Scientist: The target is an ABM domain-containing protein from Allomuricauda nanhaiensis.

Target sequence: MKNRVLLILLSVLVGNLACKKPKTNNTMIIEITKFQLKDGVTEDIFNQASLEFNKNYCSRCEGLVRRHLVKTDNGYMDIFLWKSREHVEKVQETFMQDEDAMKFASMIDTVGFEMKNYEAVGIYNFNN

Starting nanobody, numbered sequentially: QVQLVESGGALVQPGGSLRLSCAASGFTLIELVNRWYRQAPGKEREWVAGMMSLLPFVSYEDSVKGRFTISRDDARNTVYLQMNSLKPEDTAVYYCNVMSFGDYWGQGTQVTVSS

Predicted starting complex, target first:
């Protein structure tokens, strides 16, 4: 019986097709944080810290395409569009040593804080 | 009233290990950003390591990666820096830092790595 030779050849062909590296660099990521401010943090103080965070840290984040800071009924939502998952992950290398990033983060109440990342399956821009 | 007290600095030989502690009072560390900095003679203070509760980040300056480990004991309200494979270039005053609405610093603890 020579079935082992045939099976080996088939597994090599399947292995070659299965060895294609998945590409995640082209998948954009939407990062969404939901939060409330700590007691004693006013909207004016928070808005100023957000401007400095945006100007001095976000502007230097490779792959950060867009940011929307949204006021909600119960707090805030900060929505980031990133070019890739790898760009999002680089934040952990620089965030904690940046003064403006830390000042912004220090105003956020950890109770009820949520952060989720989503793969963007469609991004639609309009020039109306 | 917020207080940070570092301890554990000592004179050690190259290749040795030390564990620094930063005991906090007047607030709970679990809700804050915890950082270690160091300042060598004649140099600017530099960031060494950090951890935070808001985001699941723990990160290290490149020259200490794999040798130093930051950790936190919530029951003792204490942050640690485990320093292994110490080198003469690690000689510095080490500072605990906590970020809340403001920056809070300890007074520092001296680490000396010398033969």
């Amino acid at each position: 019986m020579k079935n082992r030779v045939l099976l080996i050849l088939l597994s090599v062909l399947v292995g070659n097709l299965a060895c294609k590296k998945p590409k995640t660099n082209n998948t954009m990521i939407i990062e969404i944080t939901k939060f409330q401010l700590k007691d004693g943090v006013t909207e004016d103080i928070f808005n100023q810290a957000s401007l400095e965070f945006n100007k001095n840290y976000c502007s230097r984040c490779e792959g950060l395409v867009r940011r929307h800071l949204v006021k909600t009924d119960n707090g805030y939502m900060d929505i980031f569009l990133w070019k890739s998952r790898e760009h999002v992950e680089k934040v952990q290398e620089t965030f904690m040593q940046d003064e403006d990033a830390m000042k912004f983060a220090s105003m956020i109440d950890t109770v009820g804080f949520e952060m989720k990342n989503y793969e963007a399956v469609g991004i639609y821009n309009f020039n109306n | 009233q917020v207080q940070l007290v570092e301890s554990g600095g000592a004179l050690v030989q190259p290749g040795g290990s030390l564990r620094l502690s930063c005991a906090a009072s007047g607030f709970t560390l679990i809700e804050l950003v915890n950082r270690w900095y160091r300042q060598a003679p004649g140099k600017e203070r530099e960031w060494v390591a950090g951890m935070m509760s808001l985001l699941p980040f723990v990160s290290y300056e490149d020259s200490v990666k794999g040798r130093f480990t930051i950790s936190r004991d919530d029951a003792r309200n204490t942050v640690y820096l485990q320093m292994n494979s110490l080198k003469p270039e690690d000689t510095a005053v080490y500072y605990c830092n906590v970020m809340s609405f403001g920056d809070y610093w300890g007074q520092g603890t001296q680490v000396t790595v010398s033969s």

Colleague: Every structure and outcome here comes from computation, with nothing measured in an assay.

Scientist: In the binder's CDR2, Leu55 contacts target Phe113 and Met115, while Phe57 covers target Val91, Gln92, Phe95 and Met96. What does L55F+F57V do?

Colleague: It is predicted to be deleterious, with no reliable binding pose. Redistributing bulk may spoil the fit to this largely hydrophobic patch.

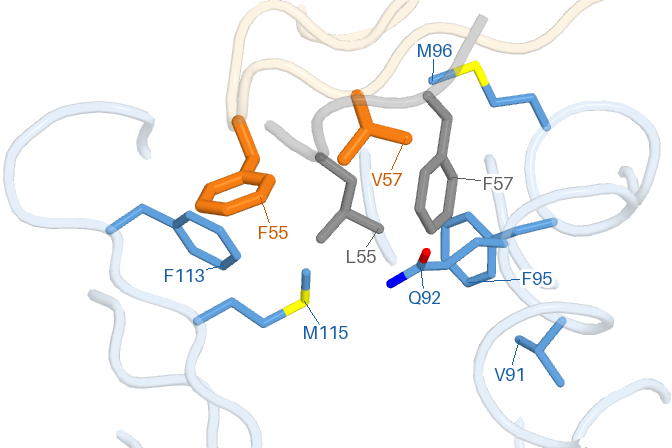
L55F+F57V near target Phe95, Met96, Phe113 and Met115, with old side chains gray, new ones orange and target residues blue. The close-ups each come from a single predicted structure, whose polar contacts are dashed; a bond that most other predictions lack is treated as absent in the text.

Scientist: CDR1's Val33 rests on target Met102. How about V33T+L55R?

Colleague: The mutant underperforms in silico and finds no convincing placement. Both substitutions put polar groups against greasy surfaces, which is probably costly.

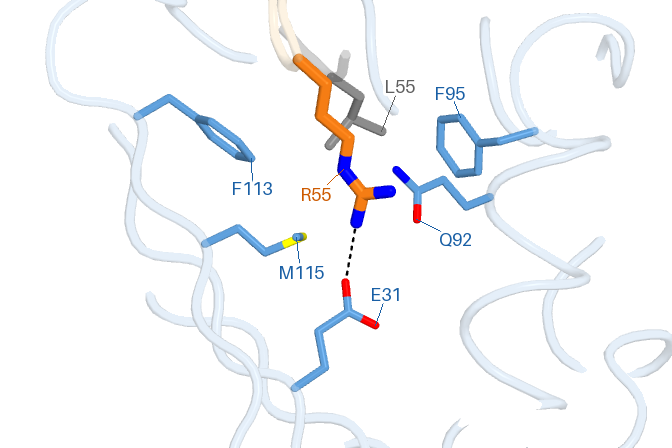
L55R with target Phe95, Phe113 and Met115.

Scientist: And V33I+F101V? CDR3's Phe101 lies against target Lys38, Val41 and Met107.

Colleague: The modelled interface improves, making this the working design. Ile33 reaches target Ala105 and Ser106 as well as Met102, while Val101 only grazes target Val41 and Ser106. Isoleucine's extra carbon may fill space along the helix, though neither substitution is isolated.

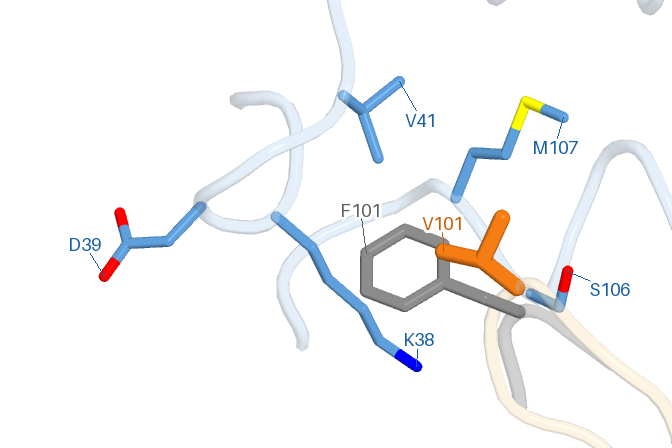
F101V with target Lys38, Val41, Ser106 and Met107.

Scientist: Binder Leu55 now sits on target Phe95 and Met115, and neighbouring Pro56 has no lasting contact. What about L55F+P56V?

Colleague: Predicted affinity decreases sharply, and the pose becomes uncertain. The ring may crowd the site, or the loop may need proline's rigidity.

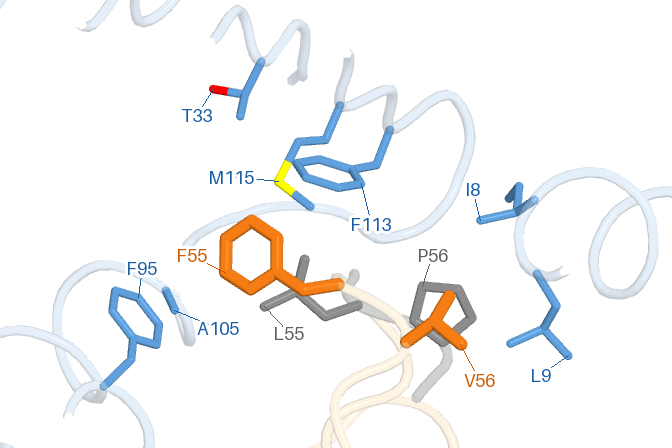
L55F+P56V with target Phe95, Phe113 and Met115.

Scientist: Take V58T+S100D. CDR2's Val58 has no stable contact, and CDR3's Ser100 hydrogen-bonds through its backbone to target Ser106.

Colleague: That is predicted to be highly advantageous and becomes the working design. Asp100 forms a salt bridge with target Lys38, while binder Val101 takes over the backbone bond to Ser106 and packs against target Met107. The charge pair is the likeliest explanation, though Thr58 could help without touching the target.

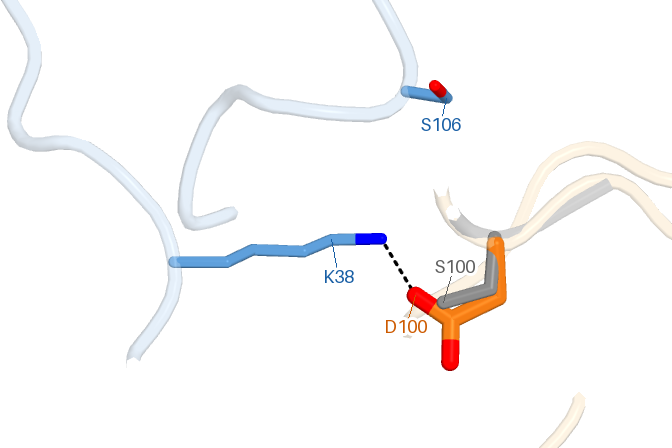
S100D with target Lys38 and Ser106.

Scientist: Binder Leu55 now touches target Phe95, Met96 and Met115, and binder Phe57 touches target Gln92. What happens with L55G+F57R?

Colleague: The modelled interface deteriorates. Gly55 merely brushes target Phe113 and Met115, and Arg57 finds no steady partner. Lost hydrophobic burial probably accounts for it.

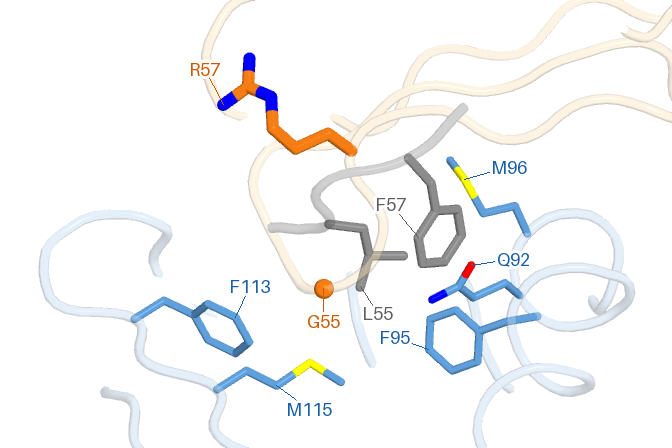
L55G+F57R with target Gln92, Phe95, Met96 and Met115.

Scientist: What of S53P+M99W? CDR2's Ser53 skims target Thr110, and CDR3's Met99 meets target Met102, Lys103 and Ser106.

Colleague: It is predicted to be severely damaging, leaving no trustworthy pose. Proline might distort CDR2, but this pair alone cannot show which substitution is responsible.

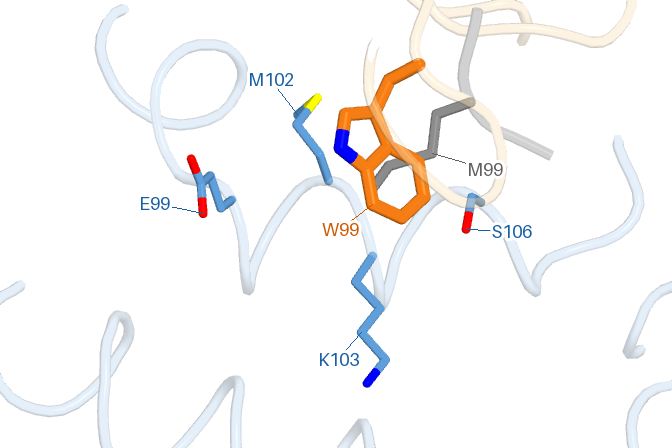
M99W with target Glu99, Met102, Lys103 and Ser106.

Scientist: CDR2's Leu54 nestles among target Ile108, Thr110 and Phe113. How does S53G+L54V fare?

Colleague: It underperforms badly in silico. The binder shifts, Gly53 holds no contact, and Val54 keeps only Thr110. Binder Leu55 also leaves its partners for Phe113. Valine may be too short to anchor a loop loosened by glycine.

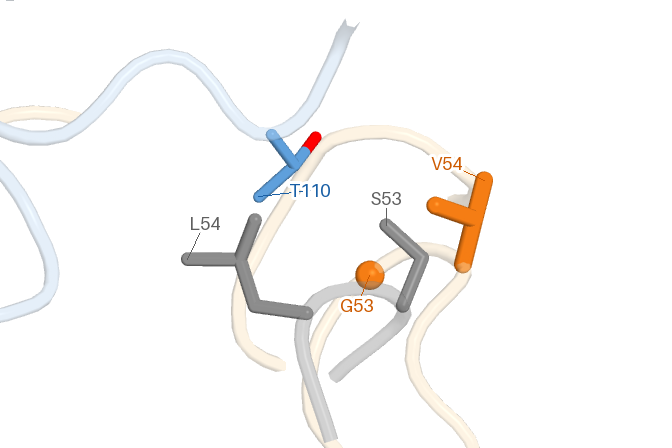
S53G+L54V with target Thr110, the old binder overlaid on the new pose.

Scientist: And G50E+L54F, where CDR2's Gly50 lies just within reach of target Met96?

Colleague: Predicted affinity decreases steeply, with no dependable pose. Glutamate may bury a charge where there is little room, and phenylalanine may not fit leucine's niche.

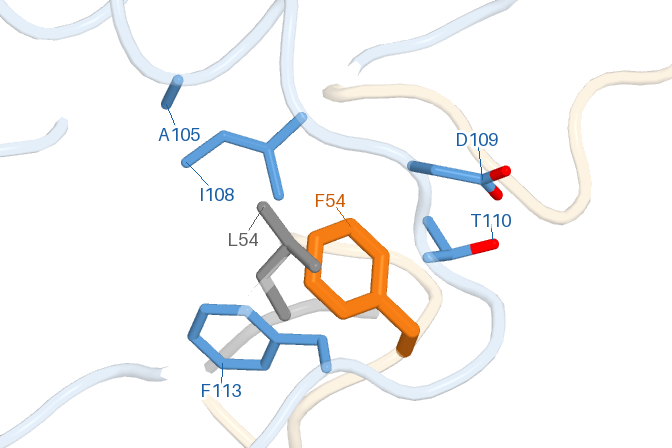
L54F, overlaid on the earlier pose, with target Ala105, Ile108, Thr110 and Phe113.

Scientist: Consider M99W+D103E. Binder Met99 still meets target Met102, Lys103 and Ser106, and CDR3's Asp103 sits near the like-charged target Glu99.

Colleague: This is predicted to be beneficial and is the new working design. Trp99 keeps Met102 and Lys103 and hydrogen-bonds to target Glu99, although Glu103 still faces that charge. Binder Arg35 also regains a hydrogen bond to target Met96's backbone. The indole plausibly supplies both packing and a donor, which points to proline as the trouble in S53P+M99W.

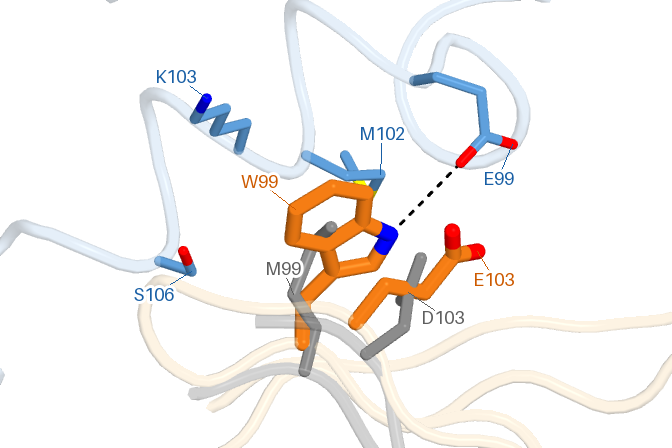
M99W+D103E with target Glu99, Met102, Lys103 and Ser106.

Scientist: Binder Leu54 now contacts target Ala105, Ile108, Thr110 and Phe113, and binder Leu55 contacts target Phe95 and Met115. What about L54T+L55M?

Colleague: It underperforms the working design in silico. Met55 keeps both partners, but Thr54 loses Ala105 and Ile108, suggesting that a short, polar side chain underfills the pocket.

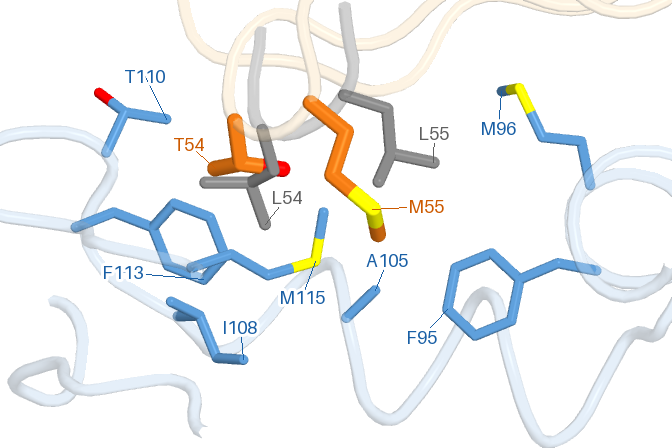
L54T+L55M with target Phe95, Ala105, Ile108, Phe113 and Met115.

Scientist: How about I33L+L55V, with binder Ile33 on target Met102, Ala105 and Ser106?

Colleague: The modelled interface deteriorates markedly. Leu33 retains all three, whereas Val55 leaves target Phe95 and Met115 and scarcely reaches Phe113. Shortening that side chain seems the likelier cause.

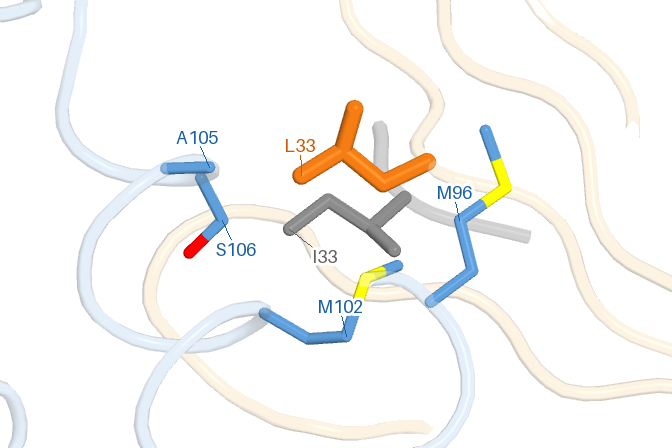
I33L with target Met102, Ala105 and Ser106.

Scientist: Binder Val101 has its backbone bond to target Ser106 and leans on target Met107. What does L54W+V101Y do?

Colleague: It is predicted to be strongly deleterious. Tyr101 keeps those contacts and adds target Val41 and Ile45, but Trp54 loses target Ala105 and Ile108. Tryptophan is probably too bulky to settle where leucine does.

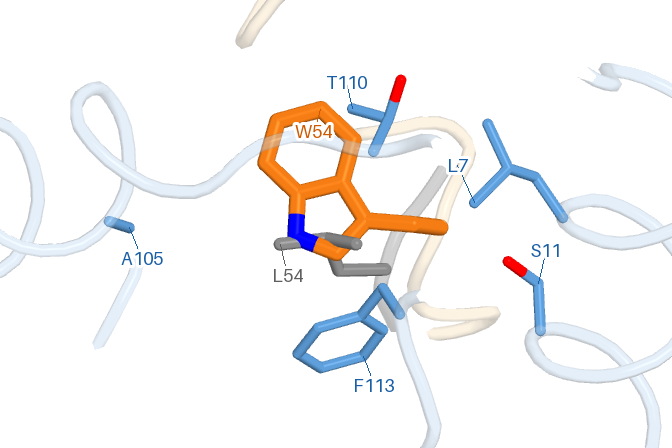
L54W with target Ala105, Thr110 and Phe113, the old binder overlaid on the new pose.

Scientist: And L54D+V101G, at those same binder positions?

Colleague: Predicted affinity decreases greatly, and no credible pose emerges. Aspartate brings charge to a hydrophobic pocket, while glycine removes the side chain facing target Met107. Both could contribute.

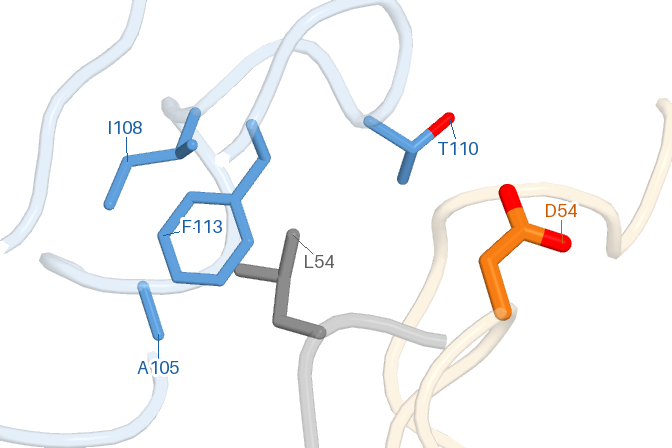
L54D, overlaid on the earlier pose, with target Ala105, Ile108, Thr110 and Phe113.

Scientist: In CDR1, Ile30 lightly touches target Thr110, and Asn34 grazes target Met96. What about I30V+N34R?

Colleague: That is predicted to be damaging. Neither new residue holds a contact, and binder Arg35 stops packing against Met96. Such small changes don't clearly explain the result.

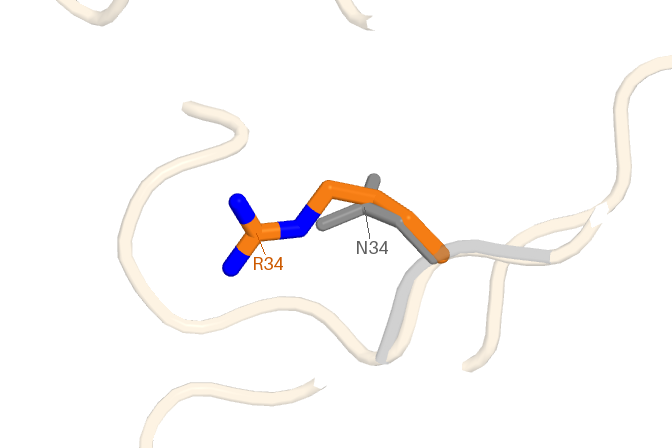
N34R, with no target residue near enough to draw.

Scientist: CDR1's Glu31 hydrogen-bonds to target Thr110, packs against it, and bonds through its backbone to target Lys38, close to the like-charged target Asp109. How does E31D+L54D do?

Colleague: The modelled interface deteriorates greatly. Asp31 keeps both hydrogen bonds, but Asp54 only skims target Arg4 and Thr110. The binder shifts, and its Leu55 leaves target Phe95 and Met115. Losing the hydrophobic anchor at 54 is the probable cause.

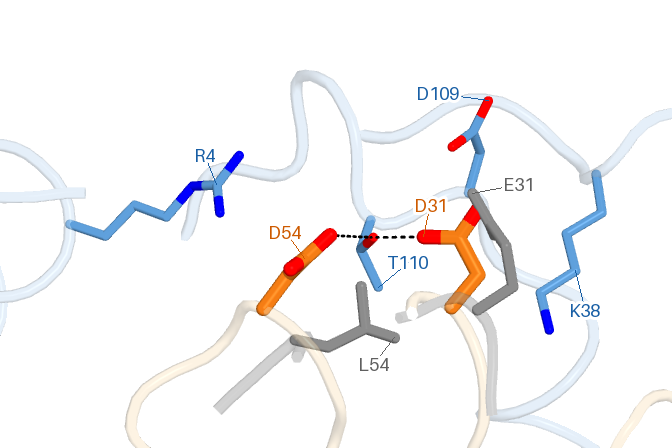
E31D+L54D with target Arg4, Lys38, Asp109 and Thr110, the old binder overlaid on the new pose.

Scientist: Which design comes out best?

Colleague: The one carrying V33I+V58T+M99W+S100D+F101V+D103E. It far outperforms the start in silico, with a confidently modelled interface.

Final sequence: QVQLVESGGALVQPGGSLRLSCAASGFTLIELINRWYRQAPGKEREWVAGMMSLLPFTSYEDSVKGRFTISRDDARNTVYLQMNSLKPEDTAVYYCNVWDVGEYWGQGTQVTVSS

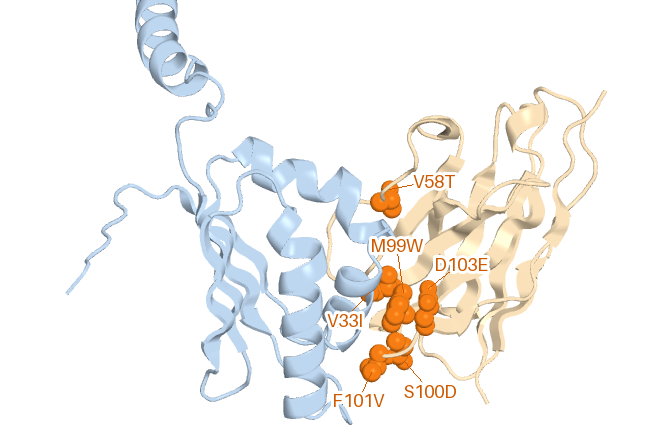
The final complex, target pale blue and binder pale orange, with side chains that differ from the start as orange spheres.

Scientist: So what does this target want from a binder?

Colleague: The predictions favor a snug hydrophobic core. Binder Leu54 fits among target Ala105, Ile108, Thr110 and Phe113, and binder Leu55 covers target Phe95 and Met115. Binder Ile33 and Met52 add nonpolar packing around target Met102.

Around that core, they favor matched polar partners: binder Asp100 for target Lys38, binder Trp99, Arg35 and Tyr37 for target Glu99, and binder Val101's backbone for target Ser106.

They disfavor charged, shorter or aromatic replacements for the two leucines, and probably proline at binder position 53. Every mutant that changes either leucine underperforms, though substitutions always come in pairs, so each individual preference remains an inference.